Q: The target is a bacterial PIN domain nuclease.

Target sequence: MLLDSNIFIYAVLPQNDKLRNWLSKQDIAASDITRLEVLGYHQLNESDLELFQRLFAMCRIYPVTLSTIESAIQLRRQKKMTLGDSIIAATALENKESLATRNAKDFAWINGLKVIDPFTHV

Starting minibinder: RSFFSWFLQLTAYYAEEIKEAAGKGSEAVEKLIKAFEEAAKKAVKRLAKAAEEEEDEDEDEEEEYSEEELEEFASFFLNLFRKYAERLLAENQ

Backbone model:
């Protein structure tokens, strides 16, 4: 299951224990673009930086390859998408991963992509 | 020191050890997963007991966690570690 950046951020908040319990039953993964979004955030303090670095070190990480970029190009030609959303969706399709996001409607139009809102299970 | 700082140190130690264990096979991996699980469980009990003794410590701006919350965070990290270990073991086959 490929998580977007927001799901990683929510997963470490103290109040989201039910989200963590549900996630712990999944085989979680991330794109390198998600690592960029989370670890590259300019207001991330040092302790949170270390926390996310350790979380990502234990996750399956999918690189952004030339194939990923070609797939993301095709998605963006069909509908307005951010660069990050197109890369995450392309990554999920290429690797046959479900996409976990709170913005399921932004991805629901993509054929062959299973989209899950983890908060429907909390 | 906070729960996250302690768990980050513990996780770093076992993350290095599991790489070698994966090269030795599933039996070595299983032993190491069990060792991490036991270390995490012991640490949760120690941290929860320290919190009960309590409010002598300056409360950092970091949140104080109940034993249940600490157990839940530990379970989350352990499941991530197990998934990581299984992936490393598969890569060495």
């Amino acid at each position: 299951m490929l998580l977007d950046s927001n799901i990683f951020i929510y997963a470490v908040l103290p109040q989201n224990d039910k989200l963590r319990n549900w996630l712990s039953k999944q085989d979680i993964a991330a794109s390198d673009i998600t690592r960029l979004e989370v670890l590259g955030y300019h207001q991330l303090n040092e302790s949170d930086l270390e926390l996310f670095q350790r979380l990502f070190a234990m996750c399956r990480i999918y690189p952004v390859t030339l194939s990923t970029i070609e797939s993301a190009i095709q998605l963006r030609r069909q509908k307005k998408m951010t660069l990050g959303d197109s890369i995450i969706a392309a990554t999920a399709l290429e690797n046959k991963e479900s996409l976990a996001t709170r913005n399921a409607k932004d991805f629901a139009w993509i054929n062959g992509l299973k989209v899950i809102d983890p908060f429907t299970h909390v | 020191r906070s729960f996250f700082s302690w768990f980050l140190q513990l996780t770093a130690y076992y993350a290095e050890e599991i790489k070698e264990a994966a090269g030795k096979g599933s039996e070595a991996v299983e032993k190491l997963i069990k060792a991490f699980e036991e270390a995490a469980k012991k640490a949760v009990k120690r941290l929860a007991k320290a919190a009960e003794e309590e409010e002598d410590e300056d409360e950092d701006e970091e949140e104080e966690y109940s034993e249940e919350e600490l157990e839940e965070f530990a379970s989350f990290f352990l499941n991530l570690f197990r998934k990581y270990a299984e992936r490393l073991l598969a890569e060495n086959q």

A: Every structure and binding outcome here comes from prediction, and none from measurement.

Q: F76Y changes the binder's third helix, which has no reliable contacts in the starting design. Good idea or bad idea for binding?

A: Bad idea; predicted binding drops. Adding a hydroxyl to the ring still leaves no trustworthy pose, so contacts cannot explain why.

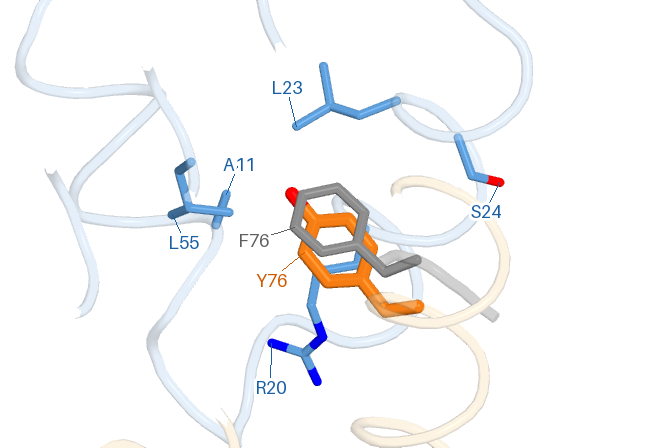
Binder F76Y near target A11, R20 and L55, with the old side chain gray, the new one orange and target residues blue. Throughout, dashed lines are the polar contacts of just the one model drawn; the text goes by what most predictions agree on, which may be fewer bonds.

Q: F4N alters the first helix, where contacts are equally uncertain. Which binds more tightly, this mutant or the starting design?

A: The starting design is predicted to, and remains the current lead. The mutant has no dependable placement either. Asparagine suits helices poorly, which may contribute.

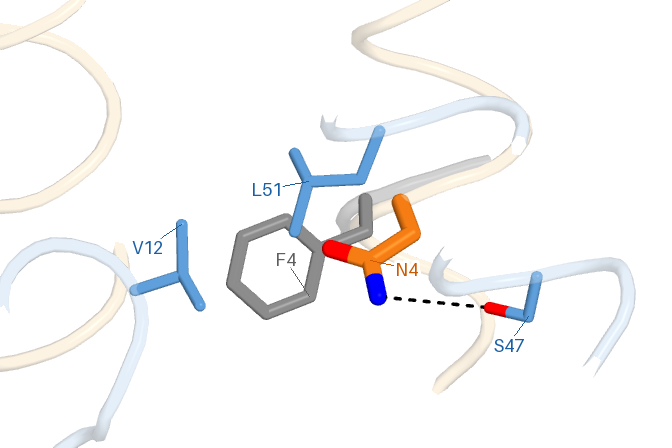
Binder F4N with target V12, S47 and L51.

Q: How does F76W, enlarging that unplaced ring in the third helix, change binding?

A: It boosts predicted binding and becomes the current lead. A credible complex appears, with binder W76 against target A11, R20 and L55 and hydrogen bonded to the R20 backbone. The broad indole probably fills this patch better than phenylalanine or tyrosine can.

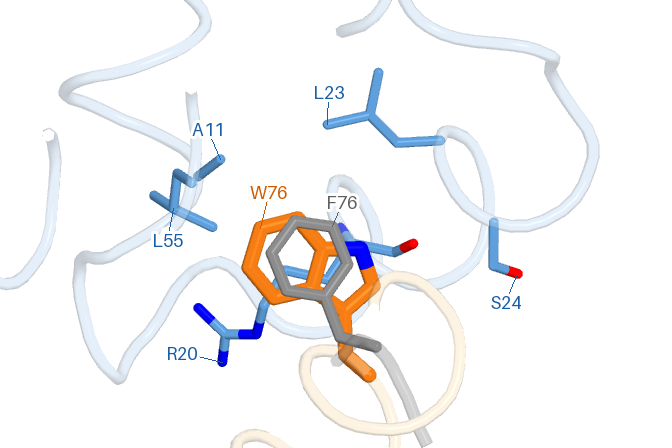
Binder F76W with target A11, R20, L23, S24 and L55.

Q: Binder L80, a turn along, rests against target I28 and M58. Is L80M a good idea?

A: A bad one; predicted binding falls sharply, and the pose becomes uncertain. Methionine is also hydrophobic, so leucine's branched, less flexible shape may be what matters.

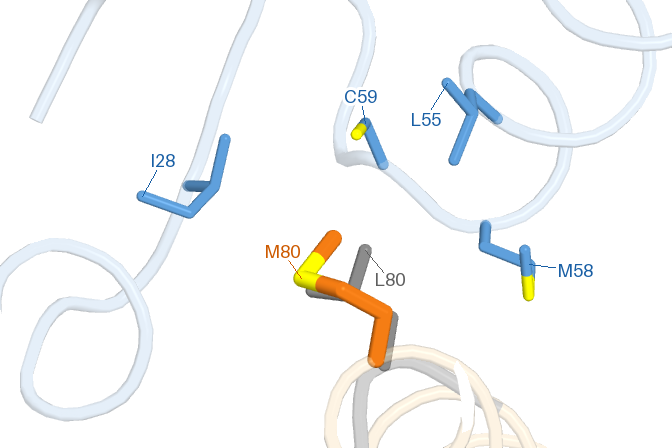
Binder L80M with target I28, L55, M58 and C59.

Q: F73L/L80W replaces that leucine along with binder F73, which meets target V12 and R20. Does it or the current lead bind more tightly?

A: The current lead, by a wide predicted margin. The mutant has no reliable placement. Leucine could leave a gap and tryptophan could crowd its neighbors, but this pair cannot separate the effects.

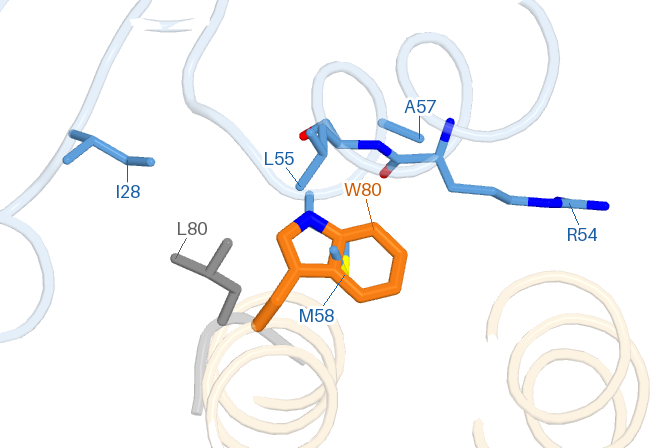
Binder L80W laid onto the earlier pose, near target I28, L55 and M58.

Q: Binder F77, in the third helix, contacts target L51, L55 and M58. What does F77L do?

A: It severely erodes predicted binding, leaving no clear docking position. Leucine is probably too small to span this hydrophobic patch as the ring does.

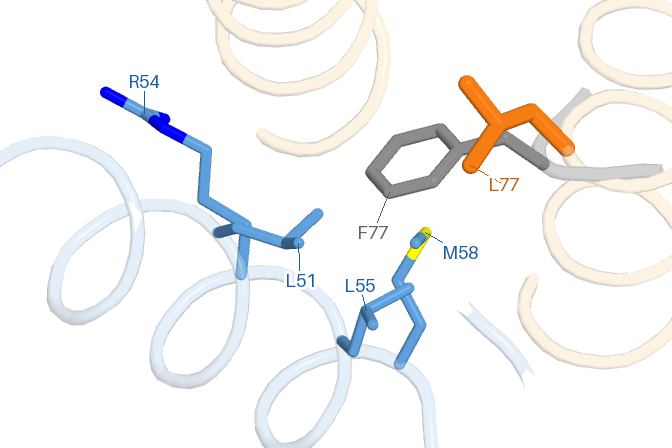
Binder F77L with target L51, R54, L55 and M58.

Q: In the first helix, binder T11 leans on target R54. Is T11A good or bad for binding?

A: Bad; expected affinity drops steeply, and the complex is no longer well defined. Alanine favors helices, but may be too short to pack against the arginine.

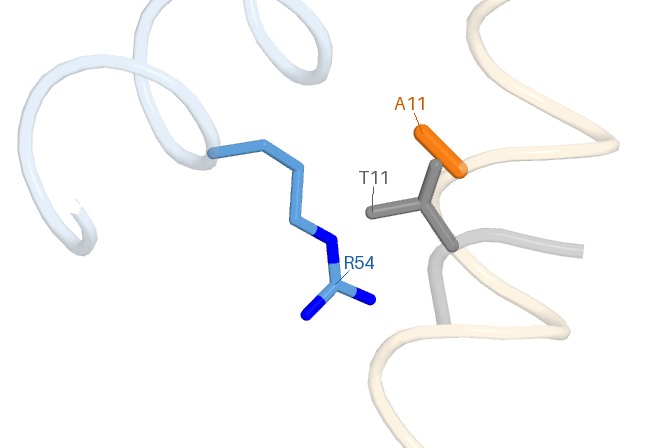
Binder T11A beside target R54.

Q: Y65 lies in a binder loop, against target P14. Which binds better, Y65R or the current lead?

A: The current lead is predicted to bind far better, and the mutant's pose is unresolved. Aromatic rings stack well on proline, an interaction that a flexible, charged arginine probably cannot replace.

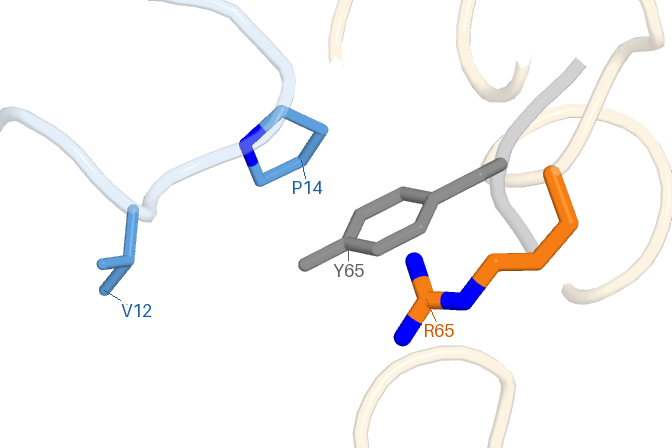
Binder Y65R laid onto the earlier pose, near target V12 and P14.

Q: Binder E69, early in the third helix, only grazes target P14. How does E69D change binding?

A: It greatly weakens predicted binding, and no convincing pose remains. So light a contact hardly explains that, though aspartate's lower helix propensity might.

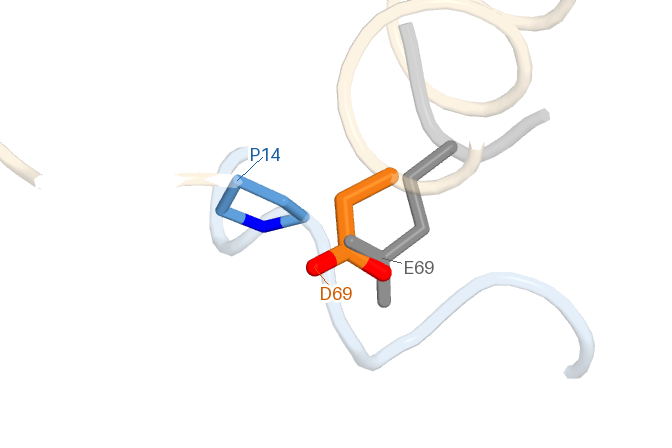
Binder E69D beside target P14.

Q: Binder F81 touches target M58, while binder K83 hydrogen bonds to the backbone of target S24 and Q26. Is F81W/K83T a good idea?

A: No; predicted binding drops heavily, with no secure placement. Extra bulk at 81 or lost reach at 83 could be responsible, but neither substitution is isolated.

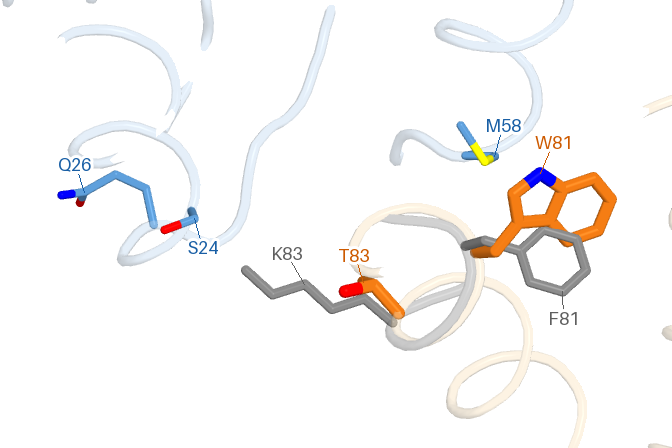
Binder F81W/K83T laid onto the earlier pose, near target S24, Q26 and M58.

Q: Further along that helix, binder Y84 also meets target M58. Which binds more tightly, Y84M or the current lead?

A: The current lead does in the prediction, and the mutant's pose is uncertain. A flat ring may cover the target methionine better than another flexible chain.

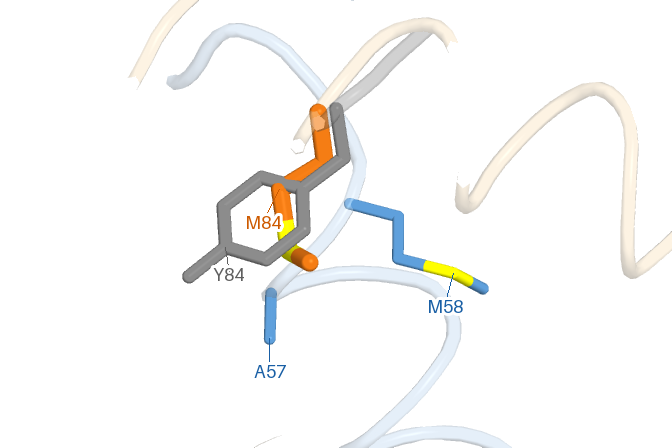
Binder Y84M with target A57 and M58.

Q: Binder W76 sits on target A11, R20 and L55, and binder N79 brushes target S24. What does W76L/N79S do?

A: It sharply erodes predicted binding, and the defined pose disappears. Losing the indole is the likelier cause, given the other residues tried at 76, although N79S may contribute.

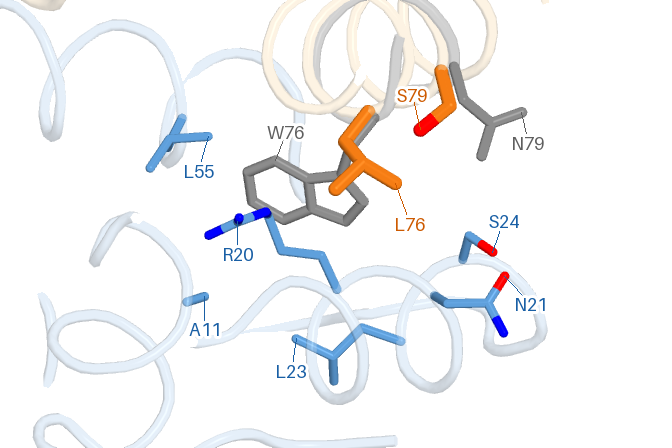
Binder W76L/N79S laid onto the earlier pose, near target A11, R20, S24 and L55.

Q: What about F73L alone, replacing the binder ring against target V12 and R20: good idea or bad?

A: Bad; modelled binding falls a long way, without a reliable pose. The site seems to need the ring's larger surface. This substitution could account for the F73L/L80W result, so the effect of L80W remains unknown.

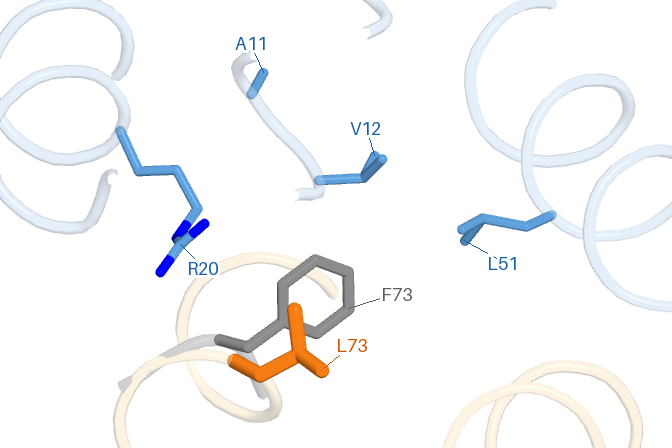
Binder F73L laid onto the earlier pose, near target A11, V12, R20 and L51.

Q: Binder E72, in the third helix, touches target D17 and forms a salt bridge with target R20. Which binds more tightly, E72S or the current lead?

A: E72S, by a large predicted margin, and it becomes the current lead. Serine still contacts D17 and hydrogen bonds to R20. Removing a negative charge beside D17 may outweigh losing the salt bridge.

Other contacts shift too. Binder F4 meets target L51, binder E69 settles against target P14, and binder E68 approaches the like-charged D17. Binder W76 and K83 lose their backbone hydrogen bonds to target R20 and S24, respectively, and binder F77 loses contact with target M58.

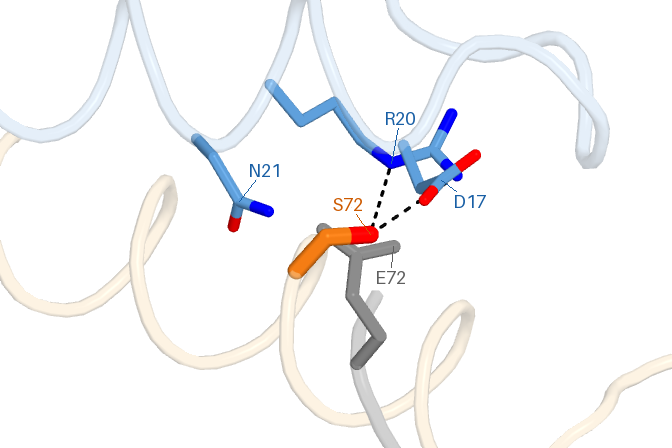
Binder E72S with target D17, R20 and N21.

Q: L8H/E68L replaces that binder glutamate near target D17, plus first-helix L8, which lies against target E50, L51 and R54. How does binding change?

A: Predicted binding stays about level, so neither substitution is kept. Binder H8 hydrogen bonds to E50 but gives up L51 and R54, while binder L68 just skims D17. The new bond and reduced repulsion may offset the lost packing.

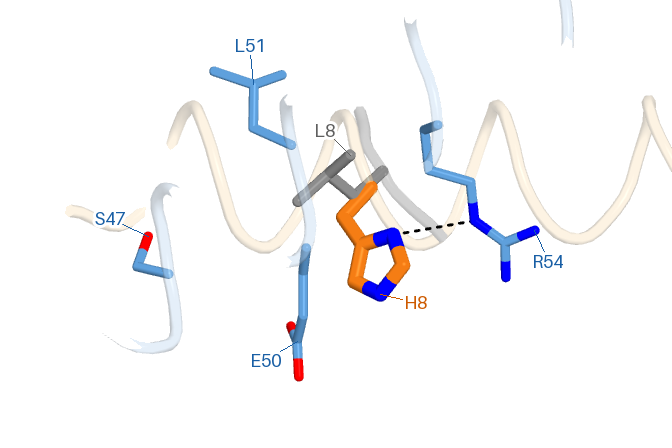
Binder L8H with target S47, E50, L51 and R54.

Q: Binder A15, in the first helix, scarcely reaches target R54, and binder loop residue S66 has no consistent contact. Is A15I/S66N a good idea?

A: Good idea; predicted affinity rises, and both substitutions join the current lead. Binder I15 reaches target M58, while N66 still has no steady partner. Binder T11, A12 and W76 gain contacts with target M58, R54 and S24, respectively. Added hydrophobic packing is a plausible cause, though neither substitution is tried alone.

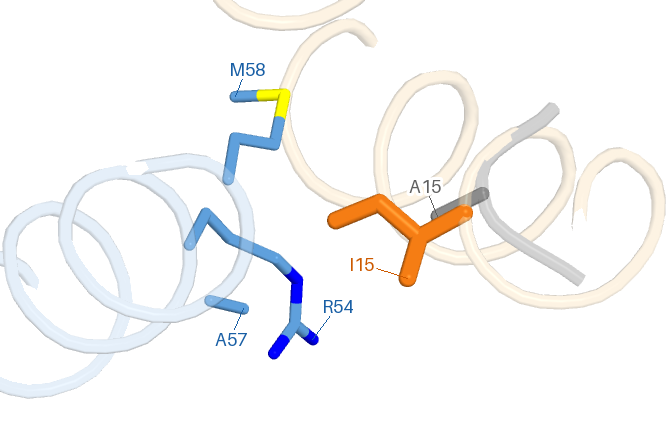
Binder A15I with target R54, A57 and M58.

Q: In the same binder helix, Q9 makes no lasting contact and A12 rests on target R54. Which binds more tightly, Q9R/A12G or the current lead?

A: Neither; their predicted binding looks equivalent, and the current lead stays. Binder R9 finds no steady partner and G12 only grazes R54, suggesting that the alanine's contact matters little.

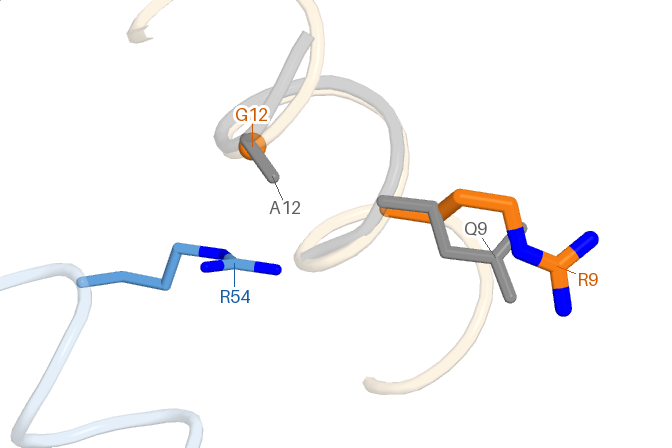
Binder Q9R/A12G with target R54.

Q: Which design is best overall?

A: The one carrying A15I/S66N/E72S/F76W, which has a confidently modelled interface and far better predicted binding than the start.

Final sequence: RSFFSWFLQLTAYYIEEIKEAAGKGSEAVEKLIKAFEEAAKKAVKRLAKAAEEEEDEDEDEEEEYNEEELESFASWFLNLFRKYAERLLAENQ

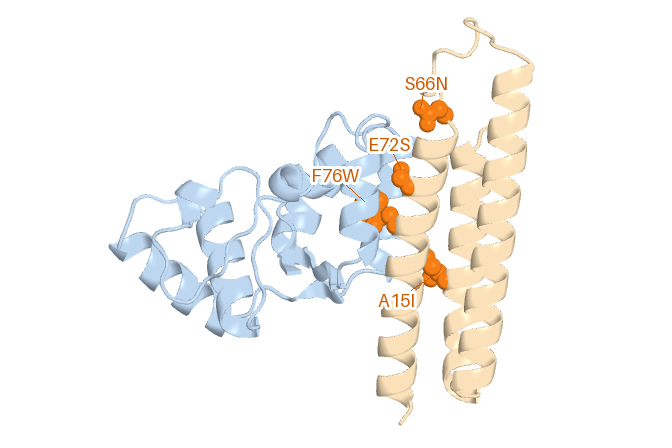
The final complex, with the target pale blue, the binder pale orange and side chains that differ from the start as orange spheres.

Q: What does this target want from a binder?

A: The predictions favor a helix with a large, closely fitted hydrophobic face. Binder W76 anchors it among target A11, V12, R20, L23, S24, I28 and L55. Around it, the binder does best with phenylalanine at 73 and 77, leucine at 80 and tyrosine at 84. Target M58 is a hub, covered in the final model by binder T11, I15, F77, L80, F81 and Y84.

At the edges, they favor an aromatic binder residue at 65 against target P14, glutamate over aspartate at 69, threonine over alanine at 11, and a small, neutral hydrogen-bonding side chain at 72 beside target D17 and R20. They argue against an acid at 72, against trading the interface rings for smaller or more flexible side chains, and against assuming that one hydrophobic residue can stand in for another.